# Changing an antibody against ribosomal protein uL29

The target is bacterial large ribosomal subunit protein uL29, and the binder is an antibody Fv. Every structure and outcome here is computed, not measured.

Target sequence: MAFTKKVKQVYQNMTIEELKKELDKLTKEYISMNIQKSVKAPDNPMKIRNTRRLIALIKTLIREKELGIRK

Starting design: VH: EVQLQQSGAELVKPGASVKLSCKASGYDITSYEMHWVKQRPGRGLEWIGRIIPLIDYDKYNEKFKSKATLTVDKPSSTAYMQLSSLTSEDSAVYYCARQRDSPGGALDYWGQGTTLTVSS VL: QAVVTQESALTTSPGETVTLTCRSSTGAVTTDYNVNWVQEKPDHLFTGLIGGTSKRVPGVPARFSGSLIGNKAALTITGAQTEDEAIYFCALGKDGNWVFGGGTKLTVL

A model of the two together, with the target as the first chain:
């Protein structure tokens, strides 16, 4: 999944519950890609980097919504 | 300009499956959420679920999790809902509806509905 | 699952102001909900009017307004017109789940 402005907007509009579901999904994908990286030639390094960035964004959004800083 | 064109009426037997379609035109189907809604006379509207194609996200009403499967074919700009193990309780008019891509977005455009009749 | 309750029917006259309400069985309708109002006209012609409690869909006439009143969501039609005769559904979205009300049949005489 590409890390685009539109993708960021979709996650920004999600609820905390939805964001937690997505965080779990992307975390599992990220772990899987890191395991594959240790035994294969590099795949698309932008995909791994983009997944890491999405995880960080989602964690920040969850925290901001929990604190009431972001609606 | 925005239009959701749904597939024609279906007459099916109990126990079968059916796949209803909703073709979007006038906008990019991947940029908006798509909802599916069931209408039976005297029972109002029931929300079935939604799909966000851009991030491969779906969410279902618990009542419909084992009944409905939502998909989107991006090249044809068509959303689908498959209903399985049909019973007479599944006889209804089914709608697709677009949700605007802003916080607190409205279900602004609706398809014309598809009538499903499940007869024994 | 929550039950969303609306008036079964309301009657008004052209030029009058009418308010339709939307109540949740689980408690007050708050700003945590994405409150939607949808109009159904014959035959099965559904049009979104309002989302986010009070945001009109572009092209919806200004006489339609949405708000929270007490523990309920409300749709107010200021200066009802004969073409406003329709069924009006509210829908409450929260945490990615949606529940529709039973609909209010508005008659304009």
């Amino acid at each position: 999944m590409a890390f685009t402005k539109k993708v960021k907007q979709v996650y920004q509009n999600m609820t905390i519950e939805e964001l937690k579901k997505e965080l779990d999904k992307l975390t599992k994908e990220y772990i899987s890609m890191n395991i594959q990286k240790s035994v294969k030639a590099p795949d698309n390094p932008m995909k791994i980097r983009n997944t890491r960035r999405l995880i960080a964004l989602i964690k920040t959004l969850i925290r901001e919504k929990e604190l009431g800083i972001r609606k | 300009e925005v239009q959701l064109q749904q597939s024609g009426a279906e007459l099916v037997k109990p126990g079968a499956s059916v796949k209803l379609s909703c073709k979007a035109s006038g906008y990019d189907i991947t940029s908006y959420e798509m909802h599916w809604v069931k209408q039976r006379p005297g029972r109002g509207l029931e929300w079935i679920g939604r799909i966000i194609p851009l991030i491969d996200y779906d969410k279902y009403n618990e009542k419909f999790k084992s009944k409905a499967t939502l998909t989107v074919d991006k090249p044809s700009s068509t959303a689908y809902m498959q209903l399985s193990s049909l019973t007479s309780e599944d006889s209804a008019v089914y709608y697709c509806a677009r949700q605007r891509d802003s916080p607190g977005g409205a279900l602004d455009y609706w398809g014309q509905g598809t009538t499903l009749t499940v007869s024994s | 699952q929550a039950v969303v309750t609306q008036e079964s029917a309301l009657t008004t006259s052209p030029g009058e102001t009418v308010t339709l309400t939307c109540r949740s069985s689980t408690g007050a309708v708050t700003t945590d909900y994405n409150v939607n109002w949808v109009q159904e006209k014959p035959d099965h012609l559904f049009t979104g009017l309002i989302g986010g409690t009070s945001k009109r869909v572009p092209g919806v006439p200004a006489r339609f307004s949405g708000s929270l009143i007490g523990n309920k969501a409300a749709l107010t039609i200021t200066g009802a017109q004969t073409e406003d005769e329709a069924i009006y559904f509210c829908a409450l979205g929260k945490d990615g789940n949606w529940v529709f009300g039973g609909g209010t049949k508005l008659t304009v005489l």

Numbering is sequential along each chain. The starting design leans on heavy-chain CDR-H2, whose L54, I55 and Y57 cover a helical patch including target V7, V10, Y11 and M14. Heavy-chain R50 forms a salt bridge with target E18, and heavy-chain D101 forms one with target K6. This design is the running best as the trials begin.

## Trial 1: heavy-chain L54W and Y57F, light-chain T31N

Problem: Heavy-chain L54 rests on target K6 and V7, and heavy-chain Y57 on target M14, E18, K21 and E22. Light-chain T31 has no steady contact. True or false: these changes strengthen predicted binding.

Solution: False; predicted binding weakens. No reliable pose emerges, and no single change can be blamed.

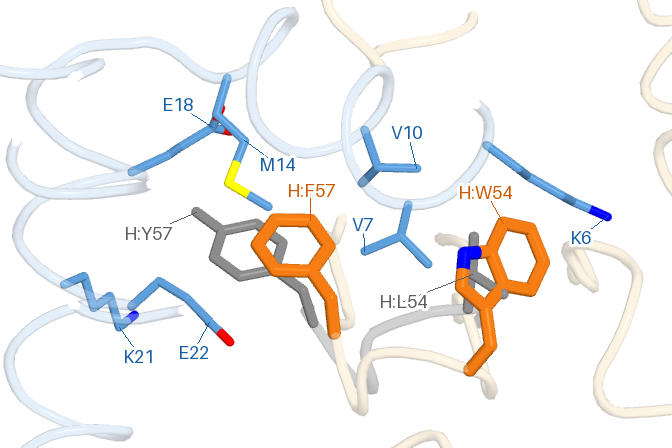
Heavy-chain Y57F and L54W near target K6, V7, M14 and E18, with old side chains gray, new ones orange and target residues blue. Only one of the repeated predictions is pictured each time, with dashes for its possible hydrogen bonds; the text follows the consensus of the predictions, so the two can differ.

## Trial 2: heavy-chain Y57L and P103D

Problem: Heavy-chain Y57 lies across target M14, E18, K21 and E22, while heavy-chain P103 grazes target N13. Does this pair gain predicted affinity?

Solution: No, it reduces predicted affinity, and the pose is uncertain. Losing the ring may matter, but the aspartate could also contribute.

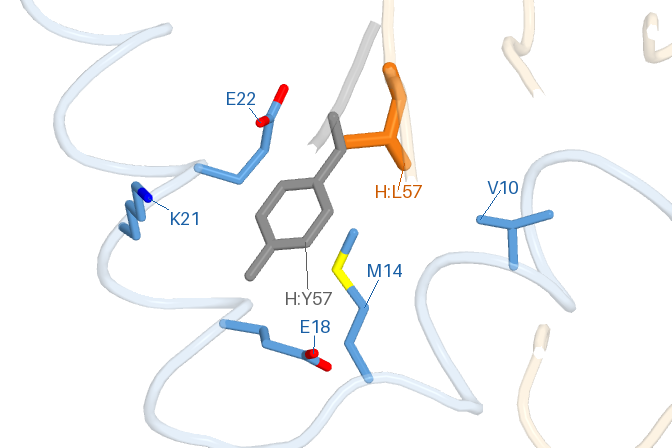
Heavy-chain Y57L beside target M14, E18, K21 and E22.

## Trial 3: heavy-chain I52M and L54Y

Problem: Heavy-chain I52 brushes target V10, and heavy-chain L54 contacts target K6 and V7. In the model, do these changes tighten or loosen the complex?

Solution: They loosen the modelled complex, leaving no dependable pose. The longer side chains may fit poorly near the target's valines.

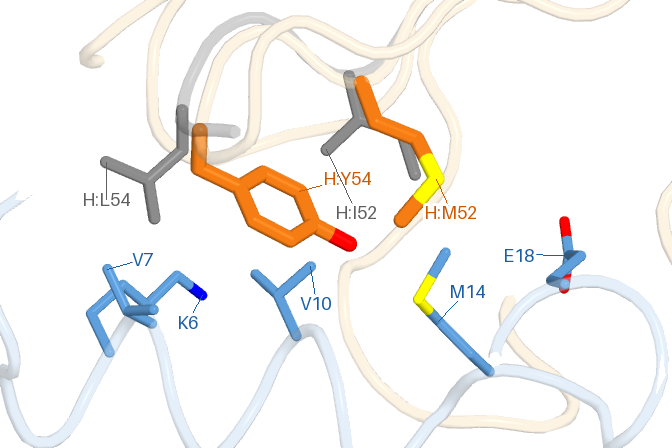
Heavy-chain L54Y and I52M, laid onto the earlier pose, near target K6, V7 and V10.

## Trial 4: heavy-chain S31D

Problem: Heavy-chain S31, in CDR-H1, has a backbone hydrogen bond with target K6. Would aspartate make predicted binding worse or better?

Solution: Better, in the model. Heavy-chain D31 forms a salt bridge with target K6, while heavy-chain D101 loses its own. Position 31 may be the better place to meet that positive charge. The change joins the running best.

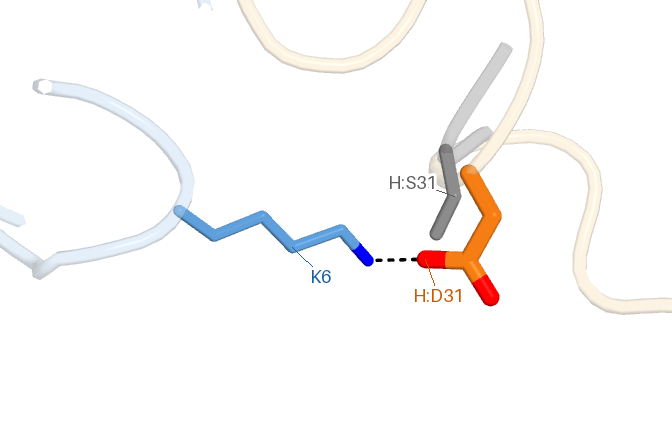
Heavy-chain S31D beside target K6.

## Trial 5: heavy-chain P103G

Problem: Heavy-chain P103, in CDR-H3, lightly touches target N13 and K71. Say whether glycine raises predicted binding.

Solution: It doesn't; predicted binding is about flat. Glycine makes no steady contact, suggesting that those touches add little. Proline stays.

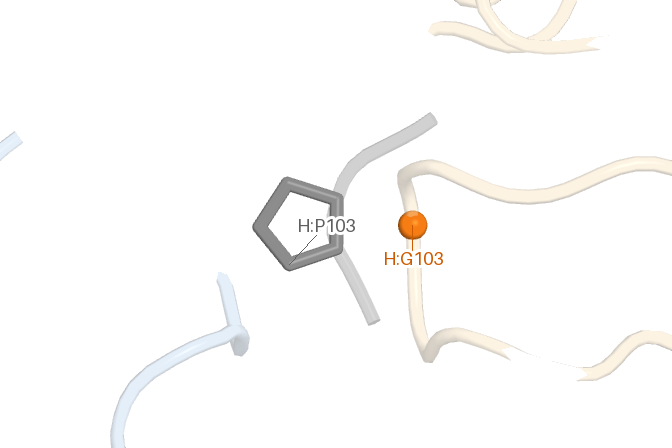
Heavy-chain P103G, with the old binder laid onto the new pose and no target residue close enough to draw.

## Trial 6: heavy-chain Y57F

Problem: Heavy-chain Y57 covers target M14, E18, K21 and E22. Would removing its hydroxyl hurt predicted binding?

Solution: No, it should help greatly. Phenylalanine keeps the packing on target M14, E18 and E22. A plain ring may suit the methionine and the glutamates' carbon stems, with no hydroxyl to strip of water. The change is carried forward.

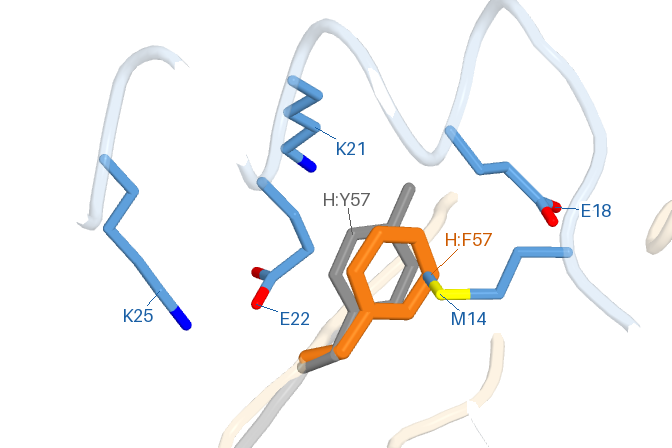
Heavy-chain Y57F among target M14, E18, K21, E22 and K25.

## Trial 7: heavy-chain F57L

Problem: Heavy-chain F57 sits against target M14, E18 and E22. True or false: leucine strengthens predicted binding.

Solution: False; predicted binding gets much weaker, with no trustworthy pose. Leucine is also hydrophobic, so the ring's breadth and flatness probably matter.

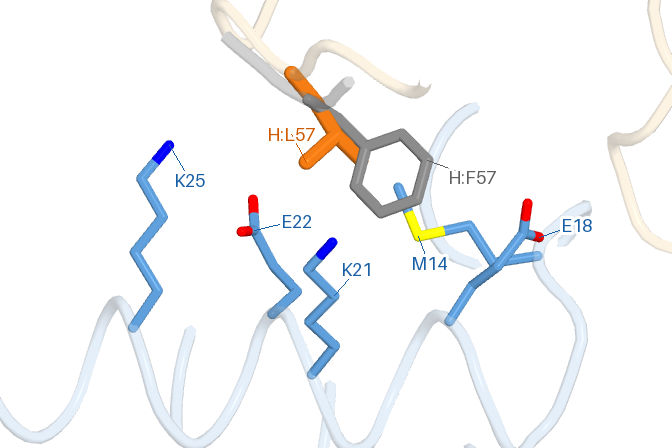
Heavy-chain F57L near target M14, E18 and E22.

## Trial 8: heavy-chain T30I and I52P, light-chain D95N

Problem: Heavy-chain T30 grazes target K6, heavy-chain I52 packs against target V10, and light-chain D95 brushes target T15 and E18. Does this set gain predicted affinity?

Solution: No, predicted affinity falls sharply and the pose is unresolved. Proline could distort CDR-H2, though its effect is not isolated.

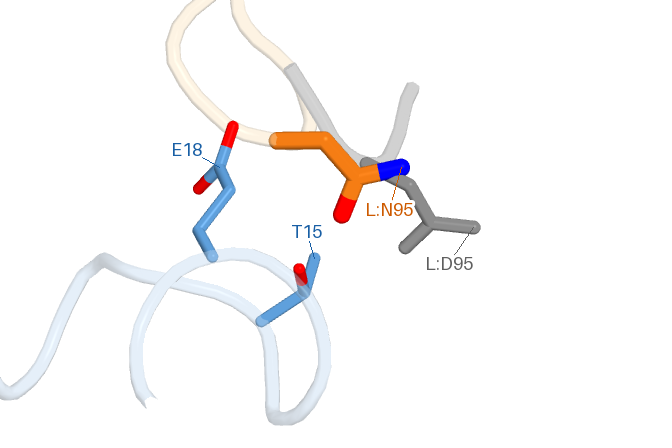
Light-chain D95N near target T15 and E18.

## Trial 9: heavy-chain F57K, light-chain G96R

Problem: Heavy-chain F57 contacts target M14, E18 and E22, and light-chain G96 just reaches target E18. In the model, do these positive charges tighten or loosen the complex?

Solution: They loosen the modelled complex greatly, and no clear pose remains. Charges complementary to the glutamates apparently cannot replace the ring, although arginine's bulk may also interfere.

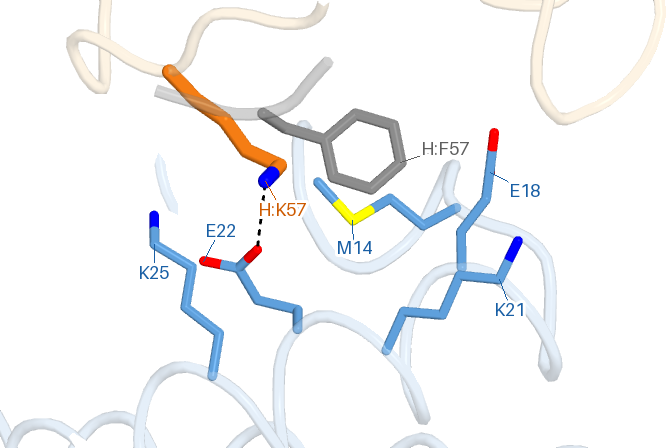
Heavy-chain F57K near target M14, E18 and E22.

## Trial 10: light-chain G96P

Problem: Light-chain G96, in CDR-L3, skims target E18. Would proline make predicted binding worse or better?

Solution: Worse, in the model. Proline has no steady contact, and light-chain D95 now lies near target E17 and E18. A reshaped loop may be pushing negative charges together.

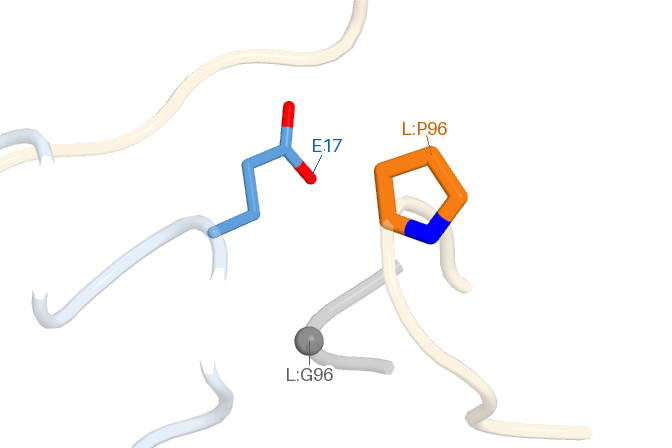
Light-chain G96P near target E17, with the old binder laid onto the new pose.

## Trial 11: heavy-chain T30D, R50K and L54W

Problem: In the heavy chain, T30 brushes target K6, R50 pairs with target E18, and L54 rests on target K6 and V7. Say whether these changes raise predicted binding.

Solution: They don't; they lower it. Heavy-chain W54 keeps the old contacts and adds target V10, but heavy-chain D30 and K50 make no steady contact. Heavy-chain I55 trades target M14 for V7, and heavy-chain D58 releases target K21. These losses probably outweigh the additions, which include a salt bridge between light-chain D32 and target K71.

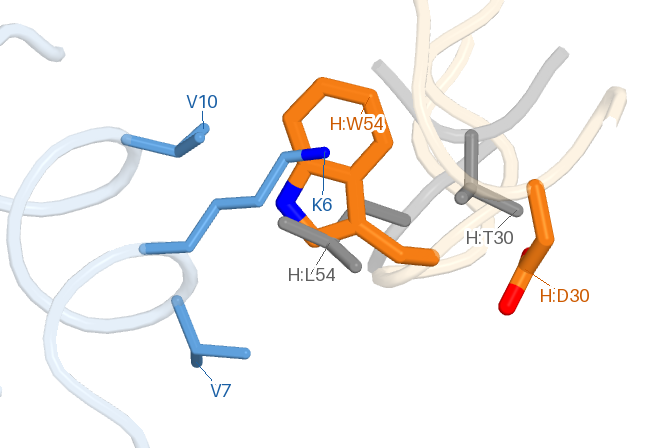
Heavy-chain L54W and T30D near target K6, V7 and V10.

## Trial 12: heavy-chain D31G, I55Y and D58G

Problem: Heavy-chain D31 and D58 form salt bridges with target K6 and K21, respectively. Heavy-chain I55 nestles among target M1, V10, Y11 and M14. Would these changes hurt predicted binding?

Solution: Yes, they are predicted to hurt badly, and no convincing pose appears. Removing the acids and enlarging a central side chain could each contribute.

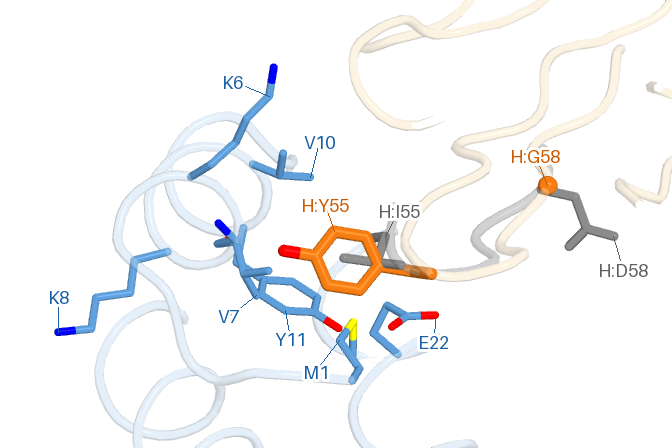
Heavy-chain I55Y and D58G, laid onto the earlier pose, near target M1, V7, V10 and Y11.

## Trial 13: heavy-chain I52Y

Problem: Heavy-chain I52 presses against target V10. True or false: tyrosine strengthens predicted binding.

Solution: False; predicted binding is far weaker, with no settled pose. The site probably needs isoleucine's compact, branched shape, consistent with the methionine and proline trials.

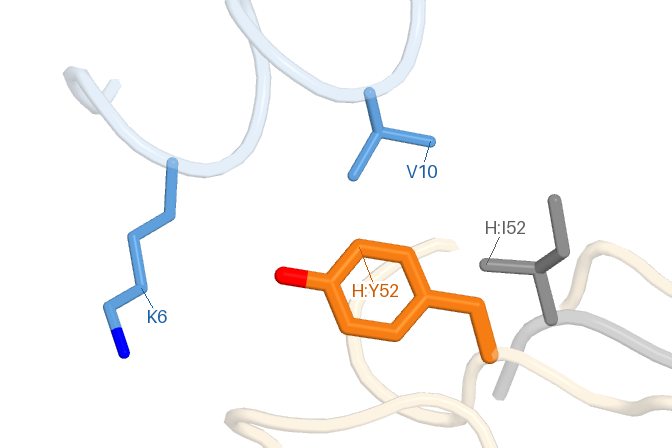
Heavy-chain I52Y near target K6 and V10.

## Trial 14: heavy-chain S102K, light-chain G96S

Problem: Heavy-chain S102 has no steady contact, and light-chain G96 grazes target E18. Does this pair gain predicted affinity?

Solution: Yes, predicted affinity improves. Light-chain S96 hydrogen-bonds to target E18, heavy-chain K102 brushes target N13, and heavy-chain K59 moves its salt bridge from target E18 to E17. A small hydrogen-bond donor plausibly suits the glutamate, but neither change is tested alone. Both join the running best.

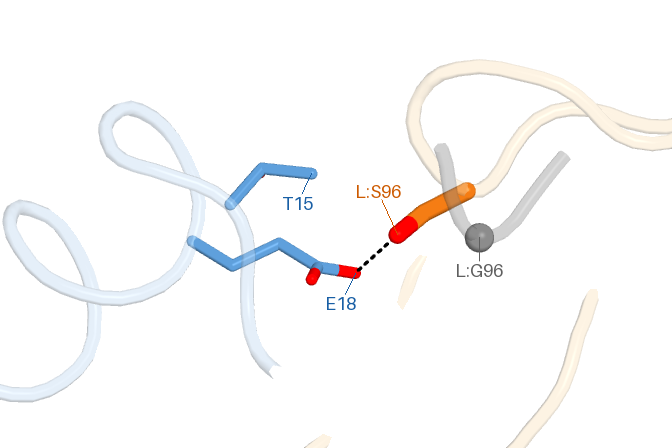
Light-chain G96S beside target T15 and E18.

## Trial 15: heavy-chain E33Y, R100P and D101H

Problem: Heavy-chain E33 and R100 have no steady contacts, while heavy-chain D101 lies against target V10. In the model, do these changes tighten or loosen the complex?

Solution: They tighten the modelled complex. Heavy-chain H101 keeps target V10 and adds a backbone hydrogen bond with target N13, which heavy-chain Y33 also grazes. Heavy-chain P100 has no steady contact, and heavy-chain K59 loses its bridge to target E17. Less charge near the valine may help, though credit cannot be divided. All three are kept.

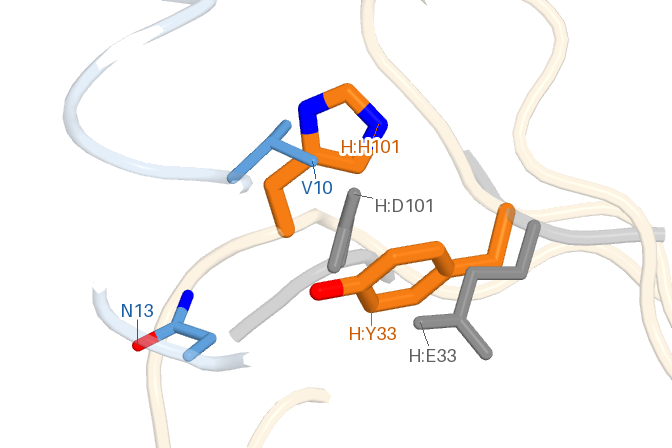
Heavy-chain D101H and E33Y near target V10 and N13.

## Trial 16: heavy-chain K59N

Problem: Heavy-chain K59 leans on target E18. Would asparagine make predicted binding worse or better?

Solution: Neither; the prediction is about the same. Asparagine only brushes target E18, and heavy-chain P103 loses its packing on target N13. These contacts seem dispensable. Lysine stays.

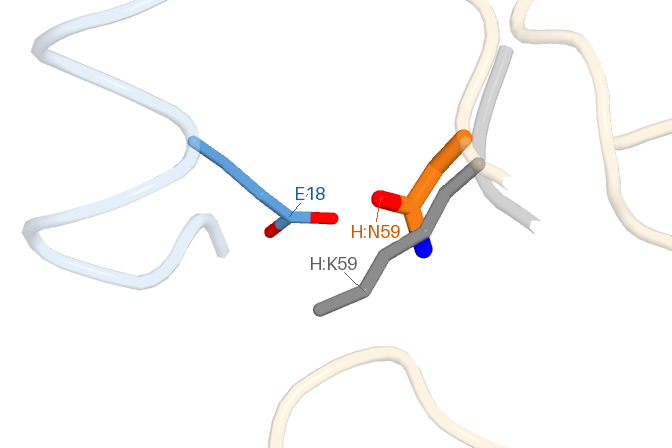
Heavy-chain K59N beside target E18.

## The resulting design

The overall best comes from trial 15. It carries heavy-chain S31D, E33Y, Y57F, R100P, D101H and S102K, plus light-chain G96S. Its predicted binding is far better than the start's, with a confidently modelled interface.

Final design: VH: EVQLQQSGAELVKPGASVKLSCKASGYDITDYYMHWVKQRPGRGLEWIGRIIPLIDFDKYNEKFKSKATLTVDKPSSTAYMQLSSLTSEDSAVYYCARQPHKPGGALDYWGQGTTLTVSS VL: QAVVTQESALTTSPGETVTLTCRSSTGAVTTDYNVNWVQEKPDHLFTGLIGGTSKRVPGVPARFSGSLIGNKAALTITGAQTEDEAIYFCALGKDSNWVFGGGTKLTVL

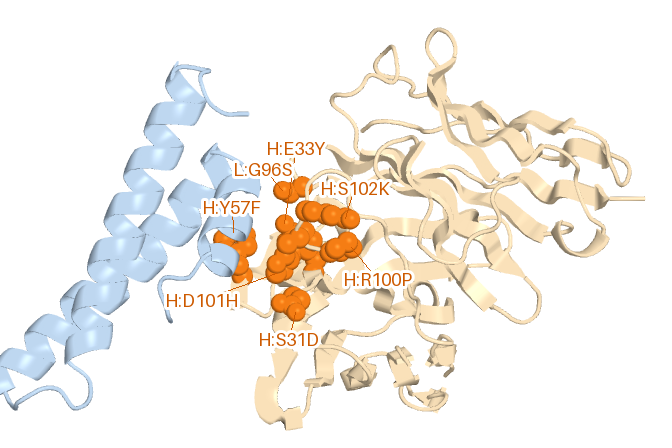
The whole final complex, target pale blue and binder pale orange, with side chains that differ from the start as orange spheres.

## What this target wants

The predictions favor a hydrophobic center in heavy-chain CDR-H2: I52, L54 and I55 around target V7, V10 and Y11, and phenylalanine at 57 across target M14, E18, K21 and E22.

Around it, they favor matched polar partners. Heavy-chain D28 and D31 pair with target K6, while heavy-chain R50 and light-chain S96 meet target E18. Heavy-chain H101 spans target V10 and N13. The support for S96, H101 and R50 comes from grouped changes. Heavy-chain 59 and 103 look more tolerant.

The predictions disfavor losing the ring at heavy-chain 57, tyrosine at heavy-chain 52, and proline at light-chain 96, which appears to bring an acid near the target's glutamates. Larger rings at heavy-chain 54 and 55 also fare poorly, though they are tried only alongside other changes.